# Substitutions in an antibody Fv directed at a helix-turn-helix protein

The target is a helix-turn-helix domain-containing protein from Pseudomonadota.

Target sequence: MDHVEISYRLRRIGKTQADIARNLGVSPGVVSNVIHGRITSFTVASHIAALIGHEVSELWPSIYVFRPRKIRGGER

Starting Fv, with the heavy chain (HC) and light chain (LC) each numbered sequentially: VH: EVKLVESGGDLVKPGGSLKLSCAASGFTSSSLFDSWVRQTPDKRLEWVATIVLIGGLIYYPDSVKGRFTISRDNAKNTLYLQIDSLKSEDTAIYFCARDGKYSPMAYWGQGTSVTVSS VL: DIVMTQSPATLSVTPGDRVSLSCRASQTVEEFLHWYQQKSHESPRLLIKFASKLLSGIPSRFSGSGSGSDFTLSINSVEPEDVGVYYCQNDFVTPSTFGGGTKLEIK

Structure prediction before any mutation:
């Protein structure tokens, strides 16, 4: 889903980026950058996804990817 | 298979009331956005109500505000539209519409006919 | 309220023709415009969301373009099954409003 569709769904439920920023204690710029996929924040992304009834991986499929937990070589 | 079925349309006199129903079946979960859209005899489409599951937010155009009440029973997966103080301009086919996961108003019922005549 | 104006009101074509249906908004709706098809005795069917995004299962001969206040639905080779009325919808500001429709018919 792109940032146009995400912004649309937030608007339909009456939520501004400023409202989200206040509720989460972050700046509106952080919220905008998460919506556009410019920065990652699982806290902000999870809140937005819950508001519009989606999983974070559905909104940002290239950023928040679920995969089965296992230990890969050199990863820790 | 997903399906929406409206019912409750009737012939009524001005000033009367009706309650329309939209039964949803085949959906895996409750919809976040449900709407009513009407089509008047001249074939024009008019949005008349939306209900949002999160926060229970409800939206109407000014043309019906105060006379129309949208509601939903999630246990029955049924959307309602209470139509009060009916006027001749409320004569229409009333459709319920439900958002898809990725698309606004992706699912529509077949409509129920309301005629307001003196 | 944003007024959506569709033209032409009726379009009579031969199968195989390329057609374009116009939708104009009285104010900008950015990309928040959707296209619907309604066949005789049926409910509307969403074809295109957000001006240009074709829904899954809609034939690739349909496309949408435009942004702001001037939008086009194109059918690159009309088939007999495309007969119906096409509506555009403003979904940018409340109230959401529809155009008056363009009737597509076969000669």
């Amino acid at each position: 889903m792109d940032h146009v569709e995400i912004s649309y769904r937030l608007r339909r439920i009456g939520k501004t980026q400023a409202d989200i920023a206040r509720n989460l204690g972050v700046s509106p710029g952080v919220v905008s950058n998460v919506i556009h996929g410019r920065i990652t924040s699982f806290t902000v992304a999870s809140h937005i996804a819950a508001l519009i009834g989606h999983e974070v991986s559905e909104l940002w499929p290239s950023i928040y990817v679920f995969r089965p937990r296992k230990i890969r070589g050199g990863e820790r | 298979e997903v399906k929406l079925v409206e019912s409750g349309g009737d012939l009524v006199k001005p000033g009367g009331s009706l309650k329309l129903s939209c039964a949803a079946s085949g959906f895996t979960s409750s919809s976040l956005f449900d709407s009513w859209v009407r089509q008047t005899p001249d074939k024009r489409l008019e949005w008349v109500a939306t209900i949002v599951l999160i926060g229970g937010l409800i939206y109407y155009p000014d043309s019906v505000k105060g006379r129309f009440t949208i509601s939903r029973d999630n246990a029955k997966n049924t959307l309602y539209l209470q139509i009060d103080s009916l006027k001749s301009e409320d004569t229409a086919i009333y459709f319920c519409a439900r958002d898809g996961k990725y698309s606004p108003m992706a699912y529509w019922g077949q409509g129920t006919s309301v005629t307001v005549s003196s | 309220d944003i007024v959506m104006t569709q033209s032409p009101a009726t379009l009579s074509v031969t199968p195989g023709d390329r057609v374009s249906l116009s939708c104009r908004a009285s104010q900008t709706v950015e990309e928040f415009l959707h296209w619907y098809q309604q066949k005789s005795h049926e409910s509307p069917r969403l074809l295109i969301k957000f001006a240009s995004k074709l829904l899954s299962g809609i034939p690739s001969r349909f496309s949408g373009s435009g942004s702001g206040s001037d939008f086009t639905l194109s059918i690159n080779s009309v088939e007999p099954e495309d007969v119906g009325v096409y509506y555009c919808q403003n979904d940018f500001v409340t109230p959401s409003t529809f155009g008056g429709g363009t009737k597509l018919e076969i000669k």

All structures and binding outcomes described here are computational predictions, computed rather than measured.

## The CDR loops and adjoining framework

The first round makes the substitution HC Val52Ser in CDR2. The starting Fv has no reliably modelled position on the target, so Val52 has no assignable partner. Our calculations indicate that the change is roughly neutral toward complex formation. The smaller, polar serine leaves the placement unresolved, and the starting Fv remains the parent sequence, the best design so far and the basis for the next round.

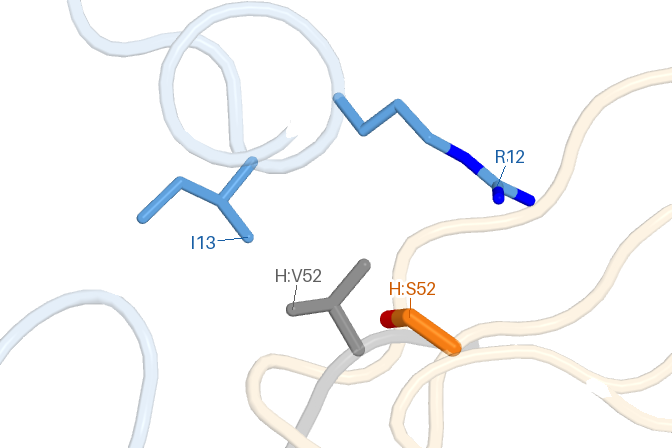
HC Val52Ser is shown with target Arg12 and Ile13, with the old side chain in gray, the new one in orange and target residues in blue. Dashes in these pictures mark polar contacts in a single prediction; the text counts only contacts that most of the models share.

The second round examines LC Lys53Tyr, at a CDR2 position whose contacts are likewise unknown. The prediction is reduced binding. Loss of the positive charge may matter, but the variant has no dependable pose against which to check this, and lysine stays.

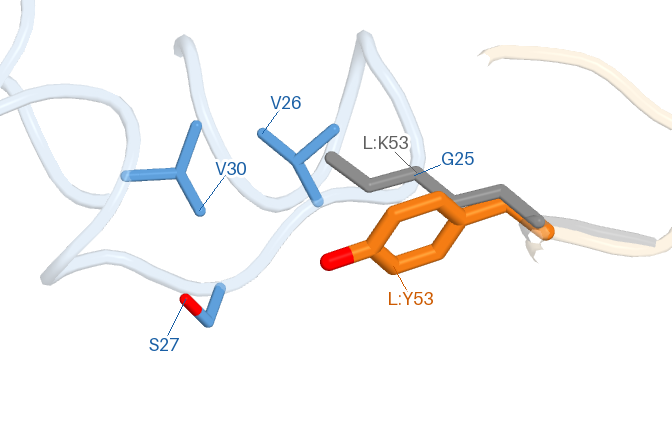
LC Lys53Tyr is shown with target Gly25, Val26, Ser27 and Val30, with the old binder laid onto the new pose.

Next, HC Leu57Phe is combined with LC Phe32Val/Phe50His, again at residues without known partners. The variant is predicted to bind worse and is dropped. The HC gains a phenyl ring and the LC gives up two, but no interface emerges to show which change is responsible.

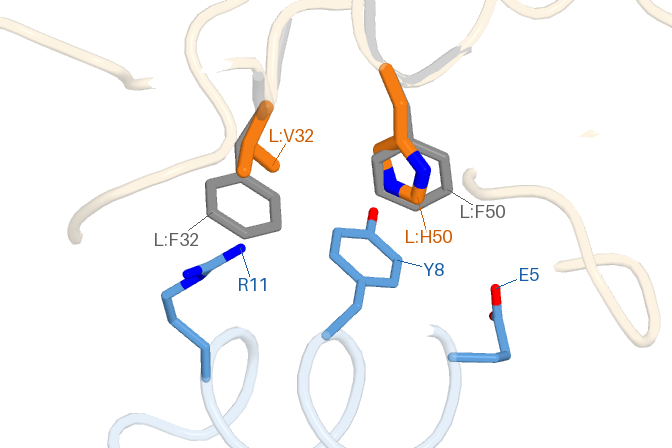
LC Phe50His and Phe32Val are shown with target Glu5, Tyr8 and Arg11, with the old binder laid onto the new pose.

HC Leu57Ile with LC Lys49Arg/Asp91Leu pairs two conservative changes with the removal of a CDR3 carboxylate. None of the original residues has a defined contact. The set moves predicted binding essentially nowhere and is not adopted. With the complex still uncertain, this says little about what these positions could contribute.

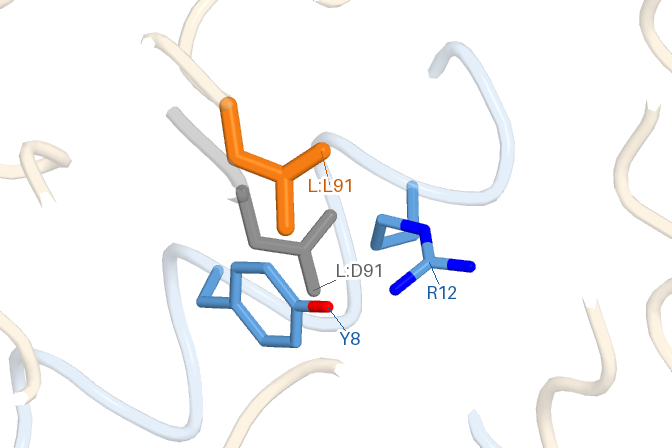
LC Asp91Leu is shown with target Tyr8 and Arg12.

HC Phe33Glu/Ile54Phe/Pro104His alters all three HC loops, at positions with no established partners. The modelled grip on the target is about as tight as before. Neither the added charge nor the new rings settle the Fv on a site, and the parent sequence is retained.

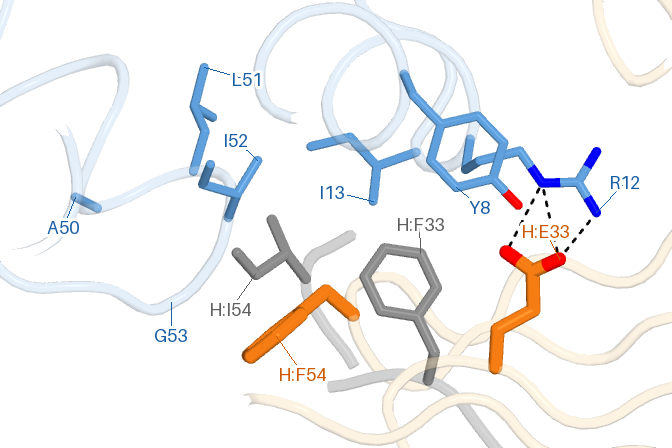
HC Ile54Phe and Phe33Glu are shown with target Tyr8, Arg12, Ile13, Ala50, Leu51, Ile52 and Gly53.

HC Leu32Lys puts a charge in place of a CDR1 leucine whose surroundings in the complex are undefined. The calculations indicate little effect on complex formation. The lysine finds no reliable partner and is not carried forward.

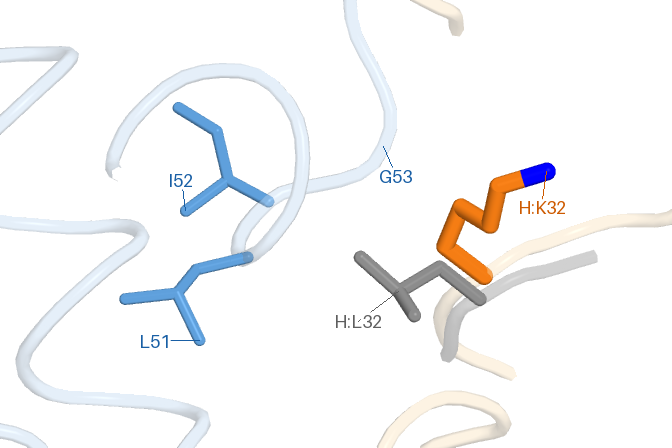
HC Leu32Lys is shown with target Leu51, Ile52 and Gly53.

The following round joins HC Phe33Ile/Asp99Glu to LC Phe32Asn, with the original contacts again unknown. Predicted binding is about unchanged. Removing two rings and lengthening an acidic side chain yields no trustworthy arrangement, and the parent sequence stands.

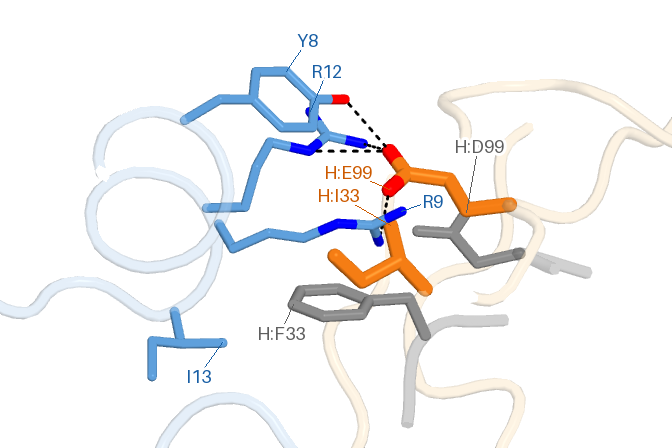
HC Asp99Glu and Phe33Ile are shown with target Tyr8, Arg9, Arg12 and Ile13.

HC Phe33Tyr/Tyr102Phe with LC Phe50Tyr adds or removes a hydroxyl on each of three rings, none with an assigned partner. This variant is expected to bind worse and is discarded. Its placement is also uncertain, so contacts cannot explain the decline.

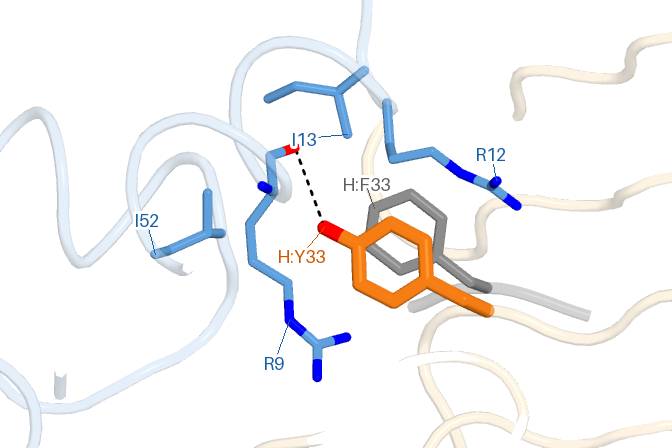
HC Phe33Tyr is shown with target Arg9, Arg12, Ile13 and Ile52.

HC Tyr59Leu replaces a CDR2 tyrosine that has no defined contact in the parent sequence. The substitution pushes predicted binding downward and is rejected. Leucine lacks both the ring and the hydroxyl, and either loss could matter, though no firm pose is available to distinguish them.

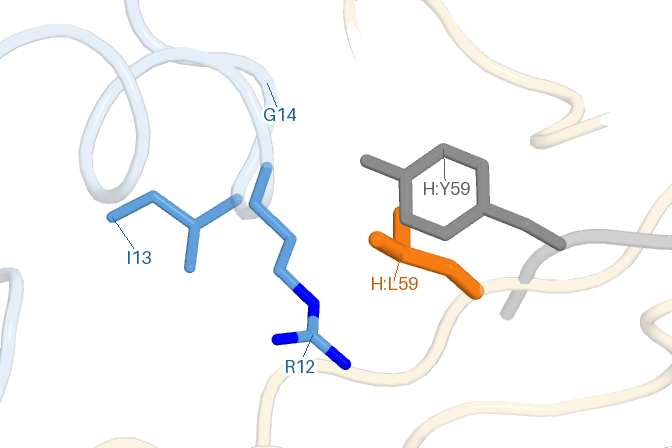
HC Tyr59Leu is shown with target Arg12, Ile13 and Gly14.

LC Glu31Arg/Phe32Tyr/Leu55Val changes two CDR1 residues and one in CDR2, all without known partners. The modelled grip is tighter than before, and this variant becomes the parent sequence. The Fv now takes up a credible position on the target's N-terminal helix. LC Arg31 rests against target Val4, while LC Tyr32 lies along Val4, Tyr8 and Arg11 and hydrogen bonds to the Val4 backbone. LC Val55 makes no persistent contact. The new hydroxyl may help locate the loop, and the charge reversal may suit the nearby acidic target residues Asp2 and Glu5, but no substitution can be credited individually.

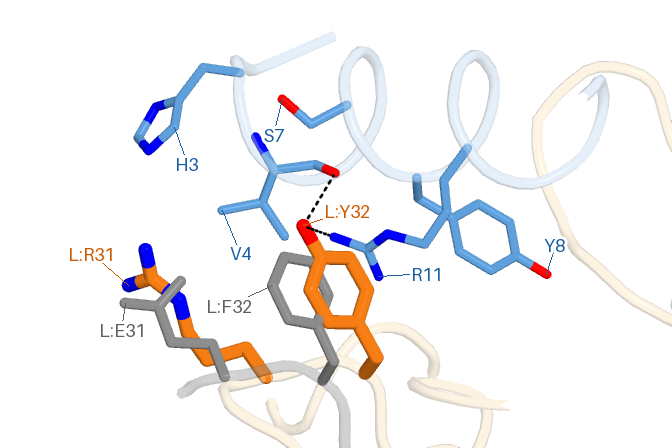
LC Phe32Tyr and Glu31Arg are shown with target His3, Val4, Ser7, Tyr8 and Arg11.

## HC CDR1 and CDR3

HC Phe33Ser removes a ring that lies against target Arg12 and Ile13. Our calculations indicate that it strongly favors complex formation, and it enters the parent sequence. The serine hydrogen bonds to Arg12, HC Leu32 now meets Arg9 and Arg12, and HC Val52 also reaches Arg12. At the same time, target His54 loses its hydrogen bond to the HC Lys101 backbone and its packing with HC Tyr102.

A small polar residue probably gives the arginine both a partner and room to settle among the neighboring side chains. The glutamate, isoleucine and tyrosine tried here earlier are all larger, although they came with other substitutions and before a pose was established.

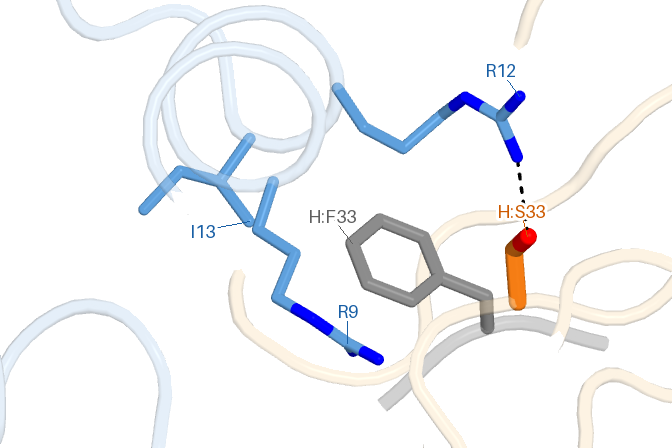
HC Phe33Ser is shown with target Arg9, Arg12 and Ile13.

HC Asp99Glu, now tested alone, lengthens a residue that forms a salt bridge with target Arg12. The prediction is sharply reduced binding, so aspartate stays. Glutamate only grazes Tyr8, Arg9 and Arg12, the salt bridge is gone, and HC Leu32 loses its contact with Arg12. Since the charge is unchanged, the extra methylene probably misplaces the carboxylate. The same substitution was part of a neutral set earlier, perhaps because that parent sequence had no settled interface to disturb.

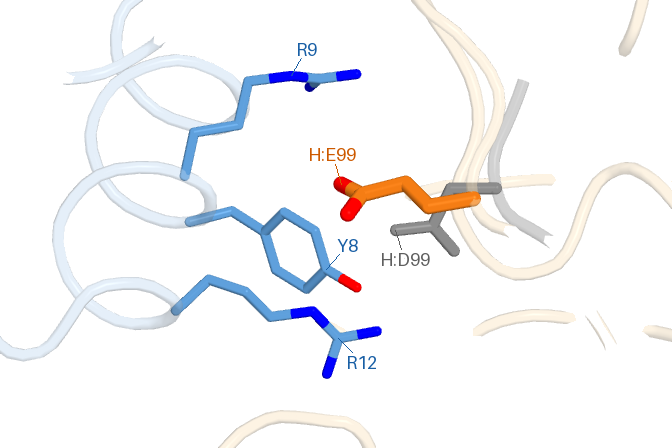
HC Asp99Glu is shown with target Tyr8, Arg9 and Arg12.

## Aromatic positions and the LC CDR3 loop

HC Tyr59Asp/Tyr102Lys with LC Phe92Trp alters three contacting residues. In the parent sequence, HC Tyr59 hydrogen bonds to the backbone of target Arg12, HC Tyr102 touches Met1 and hydrogen bonds to Glu58, and the LC Phe92 backbone hydrogen bonds to Arg11. The variant is predicted to bind far worse and is dropped. It no longer has a reliable pose. Losing both tyrosines is a plausible cause, consistent with the earlier result for HC Tyr59Leu, but the larger tryptophan could also contribute.

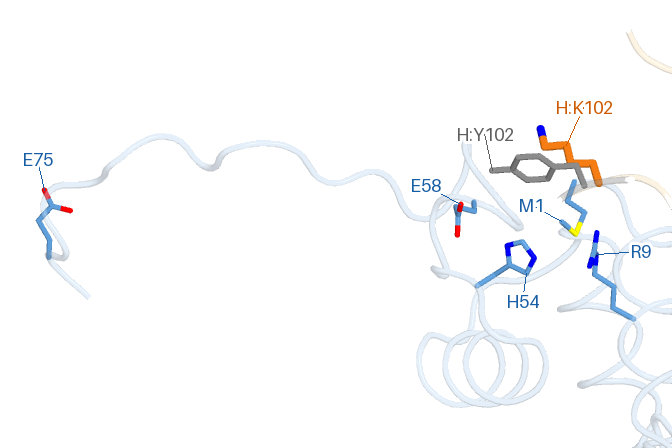
HC Tyr102Lys is shown with target Met1, Arg9, His54, Glu58 and Glu75.

LC Phe50Arg replaces a ring that sits against target Val4, Glu5 and Tyr8. It drives predicted binding steeply downward and is rejected. Although arginine might in principle pair with Glu5, the model can no longer place the Fv with confidence. This patch appears to need a nonpolar ring more than another charge. That reading fits the poorer results with histidine and tyrosine here, though neither was tested alone.

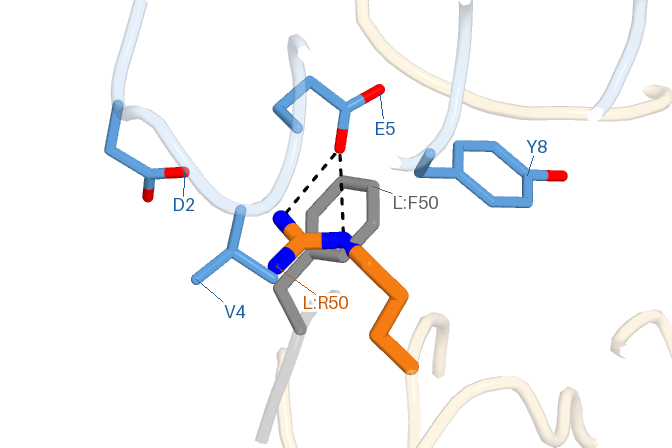
LC Phe50Arg is shown with target Asp2, Val4, Glu5 and Tyr8.

LC Phe92Asp/Val93Gly/Pro95Ser remodels CDR3. Phe92 hydrogen bonds to target Arg11 through its backbone, whereas Val93 and Pro95 have no lasting contact. The modelled grip is tighter than before, and all three substitutions join the parent sequence. LC Asp92 lies against Arg11, the Gly93 backbone hydrogen bonds to Arg12, and Ser95 has no steady partner. HC Tyr59 adds a hydrogen bond to the Arg11 backbone and packing on Arg12, and HC Leu32 reaches Ile13. LC Tyr32 gives up its hydrogen bond to Val4.

A less bulky, more flexible loop may fit more closely around the two arginines. The aspartate also suits their charge, although it forms no modelled salt bridge. The benefit can only be assigned to the set as a whole.

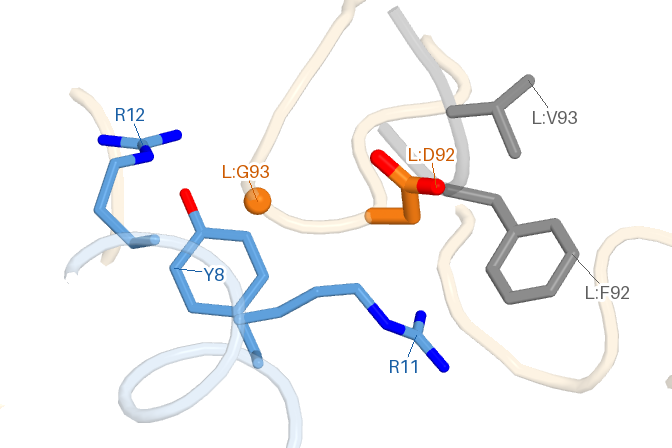
LC Phe92Asp and Val93Gly are shown with target Tyr8, Arg11 and Arg12.

## HC CDR1 and the opposing LC loops

HC Ser33Trp is combined with LC Phe50Val/Gly93Lys. Ser33 and the Gly93 backbone both hydrogen bond to target Arg12, and Phe50 covers Val4, Glu5 and Tyr8. The calculations indicate that the combination strongly disfavors complex formation, and it is not adopted.

The Fv shifts on the target. HC Trp33 presses against Arg12 and Ile13, much as phenylalanine did, LC Val50 only brushes Val4, and LC Lys93 makes a backbone-to-backbone hydrogen bond with Arg11. HC Leu32 loses Arg9, Arg12 and Ile13. New salt bridges, from HC Asp99 to Arg9 and from LC Glu30 to Arg11, do not compensate, nor does packing of HC Lys101 on Glu58. Crowding around Arg12 and loss of the LC ring are both likely contributors, but their shares cannot be separated.

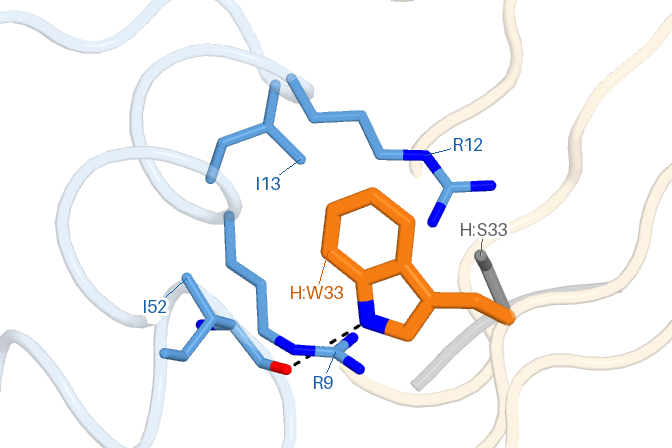
HC Ser33Trp is shown with target Arg9, Arg12, Ile13 and Ile52, with the old binder laid onto the new pose.

HC Ser29Phe/Leu32Phe/Asp34Met changes three CDR1 residues. Only Leu32 steadily touches the target, at Arg9, Arg12 and Ile13. The prediction is a large reduction in binding, and the parent sequence is kept. None of the new side chains holds a contact. HC Ser33 loses its hydrogen bond to Arg12, and HC Tyr59 loses those to the Arg11 and Arg12 backbone. Hydrogen bonds appear from HC Asp99 to Tyr8 and from HC Tyr102 to His54, and LC Lys53 meets Asp2, but these fall short. The added bulk may distort CDR1, whether at the contact itself or through its neighbors.

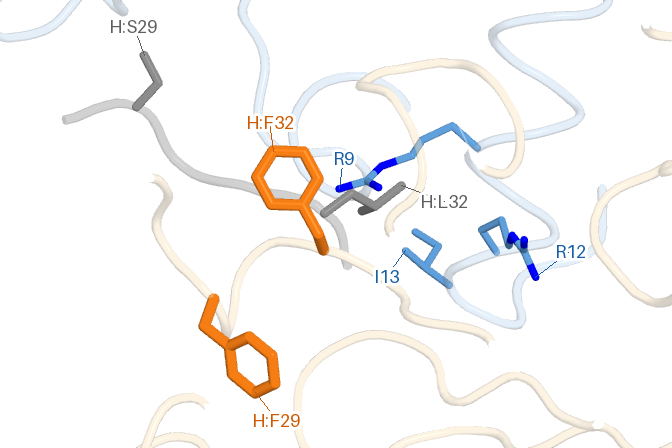
HC Leu32Phe and Ser29Phe are shown with target Arg9, Arg12 and Ile13.

## The resulting interface

The best design carries HC Phe33Ser and LC Glu31Arg/Phe32Tyr/Leu55Val/Phe92Asp/Val93Gly/Pro95Ser. It is predicted to bind far better than the starting Fv, with a confidently modelled interface.

Its sequence is: VH: EVKLVESGGDLVKPGGSLKLSCAASGFTSSSLSDSWVRQTPDKRLEWVATIVLIGGLIYYPDSVKGRFTISRDNAKNTLYLQIDSLKSEDTAIYFCARDGKYSPMAYWGQGTSVTVSS VL: DIVMTQSPATLSVTPGDRVSLSCRASQTVERYLHWYQQKSHESPRLLIKFASKLVSGIPSRFSGSGSGSDFTLSINSVEPEDVGVYYCQNDDGTSSTFGGGTKLEIK

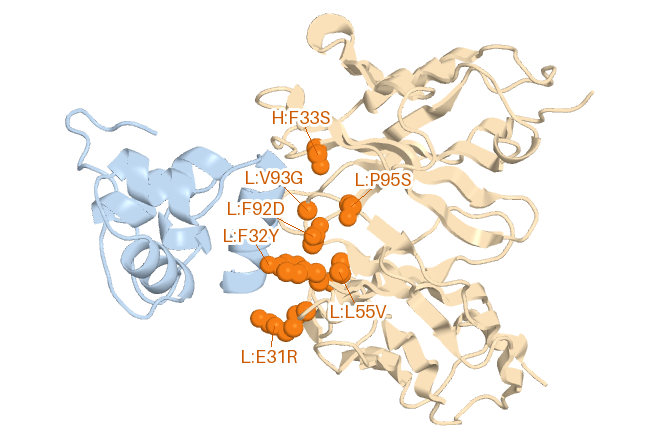
The whole final complex is shown with the target in pale blue, the binder in pale orange and the side chains that differ from the start as orange spheres.

The predictions favor a binder that follows the target's N-terminal helix and encloses Arg12. That arginine forms salt bridges with HC Asp99 and LC Asp91 and hydrogen bonds with HC Ser33 and the LC Gly93 backbone, while HC Leu32, Thr50 and Val52 pack around it. The clearest preferences are a small polar residue at HC 33 and a short acidic one at HC 99. Tyrosine is favored at HC 59, where it hydrogen bonds to the backbone of target Arg11 and Arg12, and a compact LC CDR3 appears to suit the same region.

Target Val4 and Tyr8 are best matched by aromatic surfaces, supplied by LC Phe50 and Tyr32. The acidic target residues Asp2 and Glu5 pair with the basic side chains of LC Arg31, Lys49 and Lys53. On the HC side, Lys101 and Tyr102 engage target Arg9, His54 and Glu58. Many of these residues were never varied alone, so their roles rest mainly on the modelled structure.

The predictions argue against a large ring at HC 33, a longer acid at HC 99, loss of HC Tyr59 and a charge in place of LC Phe50. With less certainty, they also disfavor added bulk elsewhere in HC CDR1. Near target Arg12, they favor side chains that leave the arginine room and put polar partners at the distance it needs.